# Side chains at the interface of a minibinder and a response regulatory domain

A loop proline sits beside a strip of leucines and acidic residues on the target, a response regulatory domain-containing protein from Pseudomonadota. A 63-residue minibinder faces this site with two helices. All structures and outcomes here are model-based predictions, untested by experiment.

Target sequence: MRHLLIIEDDDDLRHELVELVEALGGHAIGARSGHEALVLLDGACSVDVILCDLRLKAESGLDVLRMLRHRRSTSTTEPTMYLMTGHLDLTAAALSDIATTTSGLFTKPLRTATLRALVAGQTGSTGDA

Starting binder: MKGKNVFKYFLRFKRLYKEAKKILKEAIKKKADEELIEFYRNKEDLNYEDLIEMKKLLKRKSQ

Modelled complex:
Amino acid sequence: MRHLLIIEDDDDLRHELVELVEALGGHAIGARSGHEALVLLDGACSVDVILCDLRLKAESGLDVLRMLRHRRSTSTTEPTMYLMTGHLDLTAAALSDIATTTSGLFTKPLRTATLRALVAGQTGSTGDA
Amino acid sequence: MKGKNVFKYFLRFKRLYKEAKKILKEAIKKKADEELIEFYRNKEDLNYEDLIEMKKLLKRKSQ
């Protein structure tokens, strides 16, 4: 089963997502910020999927994912990176940046089917899992 | 207590289901555009599906 890193500054939502992933048979760890995520990844954590909130309190989730992607880019096994957002009104420039940096974008709250697919190792294509 | 956070997540979908149901009811009452009515009917159905799934998770070995 897959290991998820969830980057979300809302303590309640972060804990909820971690527990839900584990109830679905996966493994999850949470981080409140890009810095905390970096520390966890440096600690030899094995992570298959990163799921990051687009708007963190002090920073853009997109910028966080860029930073994480560049820190050890020589590995042949890199985590698949996704963003999640409560906003659907994104500019074409923002969508282009997301497509360049990530494997996809999900709306909050994440559906159970979406989380199940991430845990099972399927990417978040169309919503029938 | 075990399952507390899964239950809190369930409550997010319960709220969305109730909101979609309310909006759908008002759209029908106001004889809104058929496309808009169908949009909110689909949202109600999707939120209900998630409630069903999470109810199963809460029931399975949460206690």

Each step alters the baseline, the best design so far. Residues belong to the binder unless marked as the target's.

## 1. F13R/L57I

F13 in helix 1 rests on target P109, and L57 in helix 2 on target L24. Would this variant bind more weakly than the starting design, or more strongly?

Prediction: Much more strongly, and it becomes the baseline. R13 keeps the proline contact, hydrogen-bonds to its backbone and reaches target R111, which loses its salt bridges to E49 and D50. I57 still meets target L24. The backbone bond may help, but neither substitution is isolated.

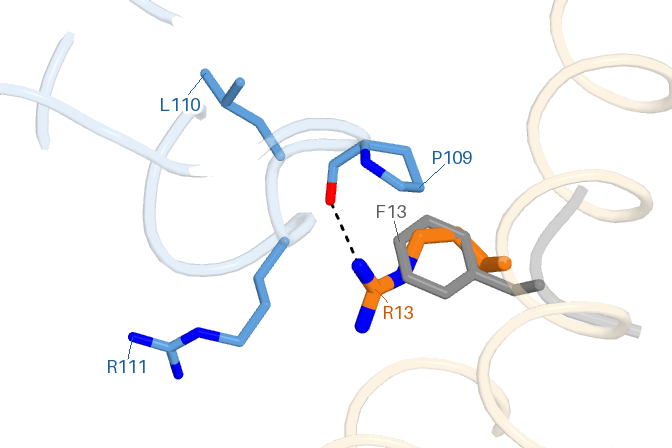
F13R beside target P109, L110 and R111, with the old side chain gray, the new one orange and target residues blue. Here and below, any dashes link polar atoms that lie close in one sampled model; the description keeps to bonds found in a majority of the models.

## 2. N5H/R12Y

In helix 1, N5 touches target H15, E16 and E19, hydrogen-bonding to the last. R12 lies against target L13 and P109 and salt-bridges to target E16. Is N5H/R12Y likely to harm binding?

Prediction: Yes, severely. No reliable bound arrangement emerges, possibly because tyrosine cannot replace the charge pair.

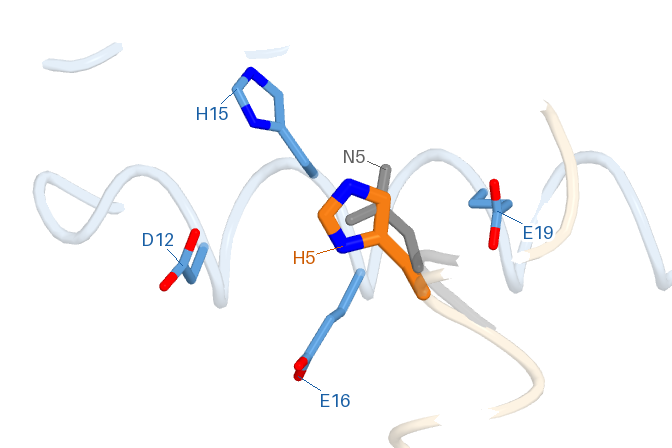
N5H near target D12, H15, E16 and E19.

## 3. R12S/D50M

R12 pairs with target E16, while D50 in helix 2 hydrogen-bonds to the backbone and side chain of target T112. Does the design bind better with R12S/D50M?

Prediction: No, far worse. Its placement becomes uncertain. Serine lacks arginine's reach and charge, and methionine lacks aspartate's oxygens, so both helices may lose an anchor.

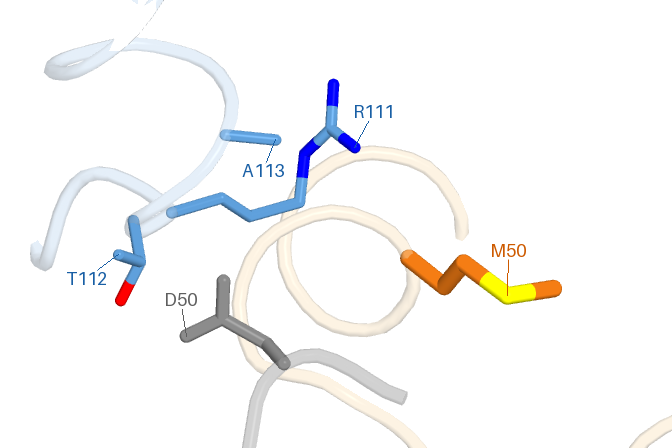
D50M overlaid on the baseline pose, near target R111, T112 and A113.

## 4. N5R/V6K/D50G

N5 and V6 meet target E19, V6 also touches target L20, and D50 holds target T112. Do these substitutions weaken the interaction?

Prediction: Yes, greatly. The model finds no dependable fit. Glycine removes the hydrogen-bonding side chain, and extra positive charge near the acidic helix apparently cannot compensate.

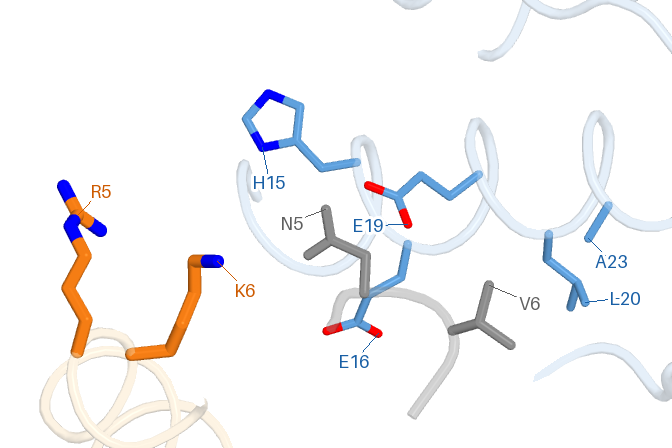
N5R/V6K overlaid on the baseline pose, near target E16, E19 and L20.

## 5. N5Y/V6W

The compact N5 and V6 lie along the helix bearing target E19. Claim: this variant and the baseline bind about equally. True or false?

Prediction: False; the variant binds far worse. Its position is unresolved, perhaps because two large rings crowd closely approaching helices.

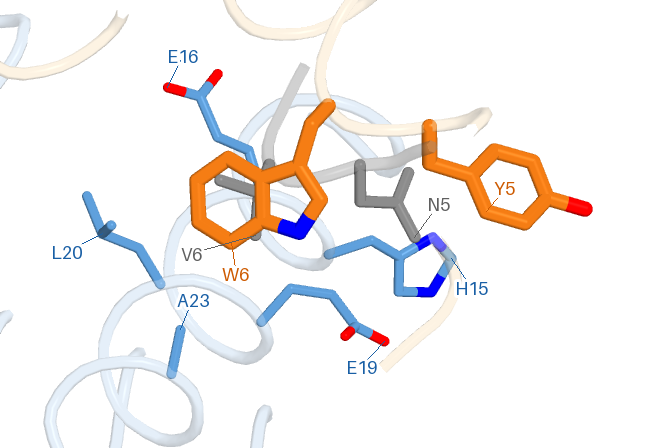
N5Y/V6W beside target H15, E19 and L20.

## 6. Y9N/K61M

Y9 in helix 1 nestles among target L13, E16, L17, L20 and P109 and hydrogen-bonds to the backbone of target L110. K61 in helix 2 grazes target A23. Would this variant bind more weakly or more strongly?

Prediction: Much more weakly, with no convincing complex. Asparagine is probably too short and polar to fill the tyrosine's largely hydrophobic pocket.

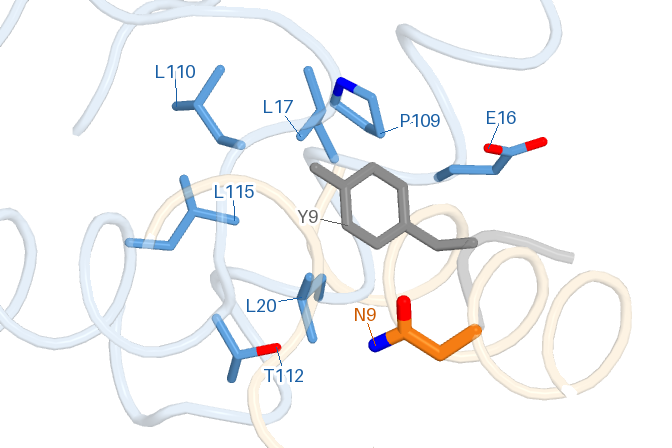
Y9N overlaid on the baseline pose, near target L17, L20, P109 and L110.

## 7. G3A/M54H

G3, in a loop, only brushes target E19. M54 in helix 2 covers target L20. Is G3A/M54H likely to harm binding?

Prediction: Yes, likely harmful. A3 makes no lasting contact, while H54 retains target L20 and adds a hydrogen bond to target T112. That bond may not repay placing a polar ring against leucine, or the loop may need glycine's flexibility.

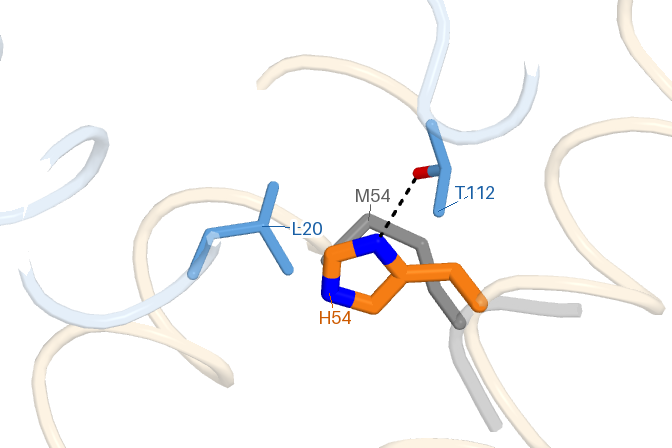
M54H with target L20 and T112.

## 8. R13N/L16R

R13 bonds to the backbone of target P109, and L16, a turn further along, touches the same proline. Does the design bind better with R13N/L16R?

Prediction: No, far worse. No trustworthy pose results. Asparagine may fall short of the backbone, and R16 may be repelled by target R111.

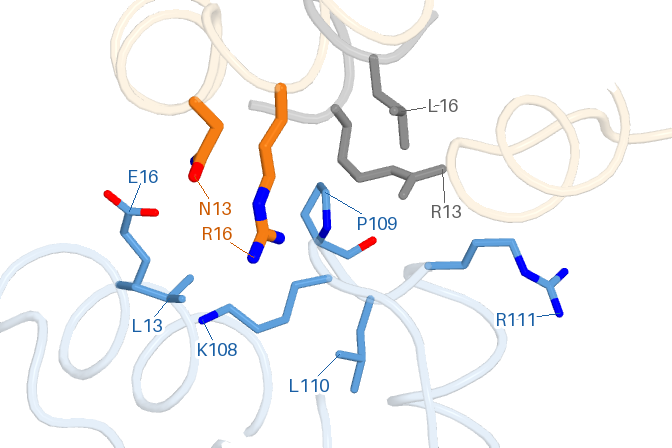
R13N/L16R overlaid on the baseline pose, near target K108, P109 and R111.

## 9. N5Y/R13S/L16Q

N5 hydrogen-bonds to target E19, while R13 and L16 hold target P109. Do these substitutions weaken the interaction?

Prediction: Yes, they weaken it. Y5 hydrogen-bonds to target D12, which loses its salt bridge with K8, and S13 and Q16 make no steady contact. Releasing the proline plausibly outweighs the gains, which include a restored salt bridge between D50 and target R111.

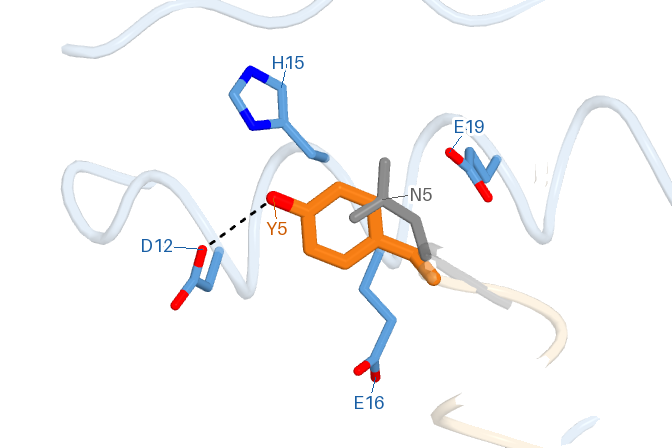
N5Y among target D12, H15, E16 and E19.

## 10. Y9L/I57W/K61Y

Y9 fills the leucine-lined pocket, I57 meets target L24, and K61 skims target A23. Claim: this variant and the baseline bind about equally. True or false?

Prediction: False; the variant binds far worse. It cannot be placed reliably. Leucine cannot make tyrosine's hydrogen bond to target L110, and the new rings may crowd helix 2.

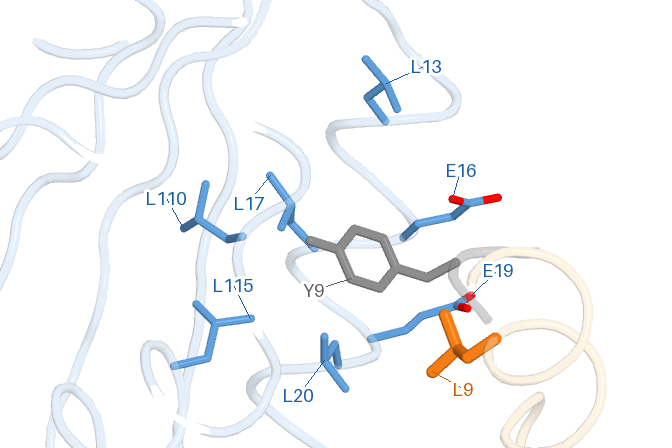
Y9L among target L13, L17, L20 and L110.

## 11. K4R/R13L

K4 in helix 1 scarcely reaches target E19, and R13 contacts target P109 and R111. Would this variant bind more weakly or more strongly?

Prediction: Much more strongly, and both substitutions carry forward. R4 remains peripheral. Binder L13 rests on target P109 without the backbone bond, Y17 joins it there, and L46 meets target R111. Nonpolar cover may suit the proline, although the share due to K4R is unknown.

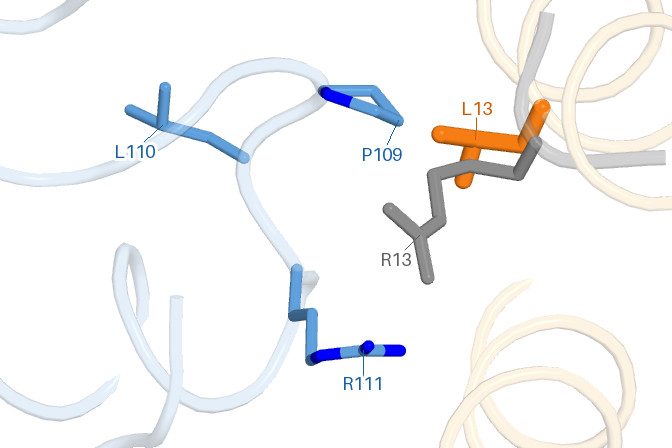
R13L beside target P109, L110 and R111.

## 12. L13R/K61L

Binder L13 leans on target P109, and K61 hardly touches target A23. Is L13R/K61L likely to harm binding?

Prediction: Yes, severely, leaving no clear binding mode. Arginine fitted at position 13 earlier, so the contacts do not explain this loss.

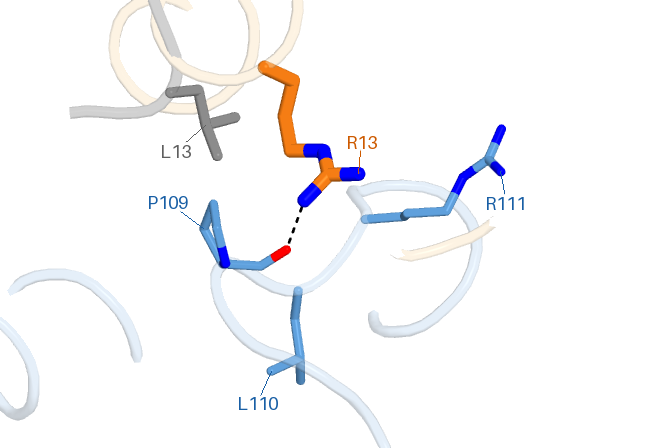
L13R near target P109, L110 and R111.

## 13. L13R/L16A/K61L

Binder L13 and L16 both meet target P109, with K61 at the fringe of target A23. Does the design bind better with all three replaced?

Prediction: Yes, better, and this becomes the baseline. R13 bonds to the proline's backbone and lies along target P109, L110 and R111. A16 still touches the proline, Y9 and R12 now do too, and L61 settles on target A23. Only L16A separates this variant from step 12, so it accounts for the rescue, perhaps by making room for arginine against the loop.

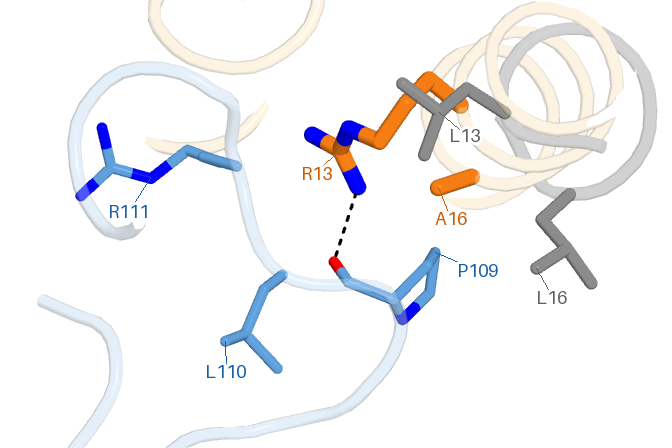
L13R/L16A beside target P109, L110 and R111.

## 14. K8V/R12K/M54L

K8 in helix 1 salt-bridges to target D12, R12 pairs with target E16, and M54 covers target L20. Do these substitutions weaken the interaction?

Prediction: Yes, greatly. The bound geometry is uncertain. Valine gives up a charge pair, and lysine and leucine may fit poorly despite resembling the residues they replace.

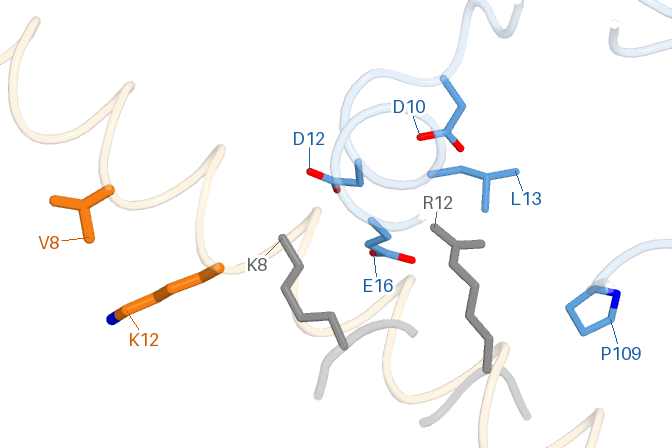
K8V/R12K overlaid on the baseline pose, near target D12, L13 and E16.

## 15. M1L/V6I

M1, in the opening loop, has no stable partner, while V6 touches target E19 and L20. Claim: this variant and the baseline bind about equally. True or false?

Prediction: False; the variant binds far worse, with no settled pose. Position 6 may have little spare room, but the contacts hardly explain so large a loss.

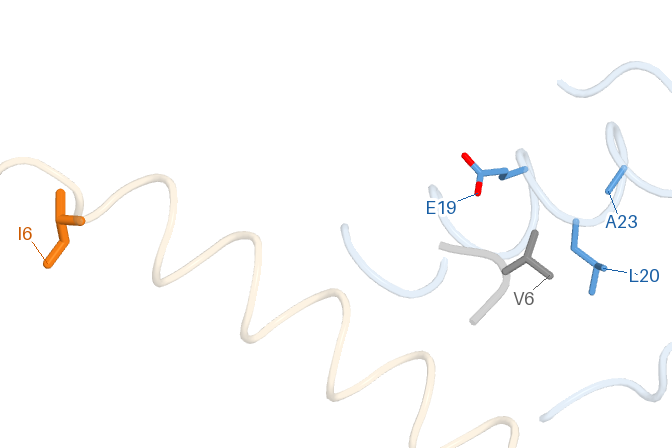
V6I overlaid on the baseline pose, near target E19, L20 and A23.

## 16. N5H/R13F

N5 lies against target H15, E16 and E19, and R13 bonds to the backbone of target P109. Would this variant bind more weakly or more strongly?

Prediction: Much more weakly. Both positions keep their neighbors, and the H5 backbone bonds to target E19, but F13 loses the bond to the proline. Leucine did well without that bond in step 11, so ring shape, the smaller residue at 16 or N5H may matter.

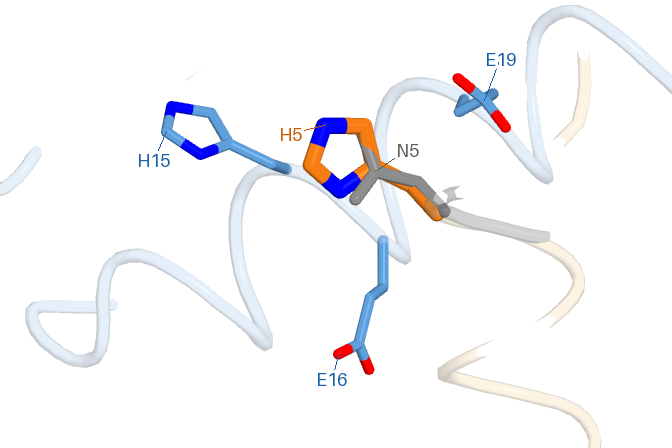
N5H beside target H15, E16 and E19.

## 17. M1Q/R12G/D50S

M1 makes no regular contact, R12 pairs with target E16, and D50 bonds to target T112. Is this combination likely to harm binding?

Prediction: Yes, severely. No credible complex emerges. As in step 3, losing both polar anchors is a plausible cause, and glycine may also loosen helix 1.

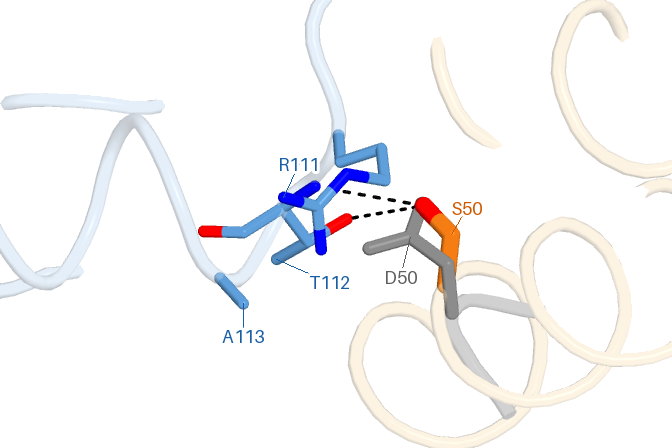
D50S near target R111, T112 and A113.

## What the target wants from a binder

The best design comes from step 13. It carries K4R/F13R/L16A/L57I/K61L and is predicted to bind far better than the start.

Final binder: MKGRNVFKYFLRRKRAYKEAKKILKEAIKKKADEELIEFYRNKEDLNYEDLIEMKKILKRLSQ

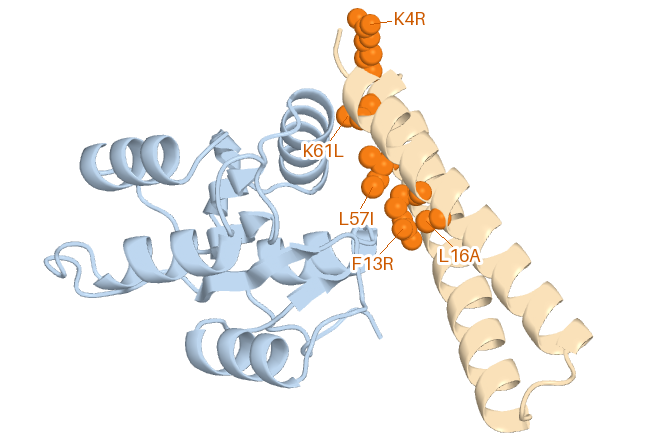
The final complex, with the target pale blue, the binder pale orange and side chains that differ from the start as orange spheres.

On helix 1, the predictions favor tyrosine at 9 to fill the leucine-lined pocket and bond to the backbone of target L110. They also favor positive K8 and R12 opposite target D12 and E16, and compact N5 and V6 along the same target helix. Target P109 is best kept covered, by arginine at 13 with alanine at 16, or nearly as high in the ranking, by leucine at both.

On helix 2, the favored design has D50 hydrogen-bonding to target T112, E53 pairing with target R116, and nonpolar M54 and L61 against target L20 and A23.

The predictions disfavor added bulk at 5 and 6, smaller residues at 9, short polar residues at 13, and replacing R12 or D50. These preferences are largely inferred from grouped substitutions, and a side chain's value can depend strongly on its neighbors.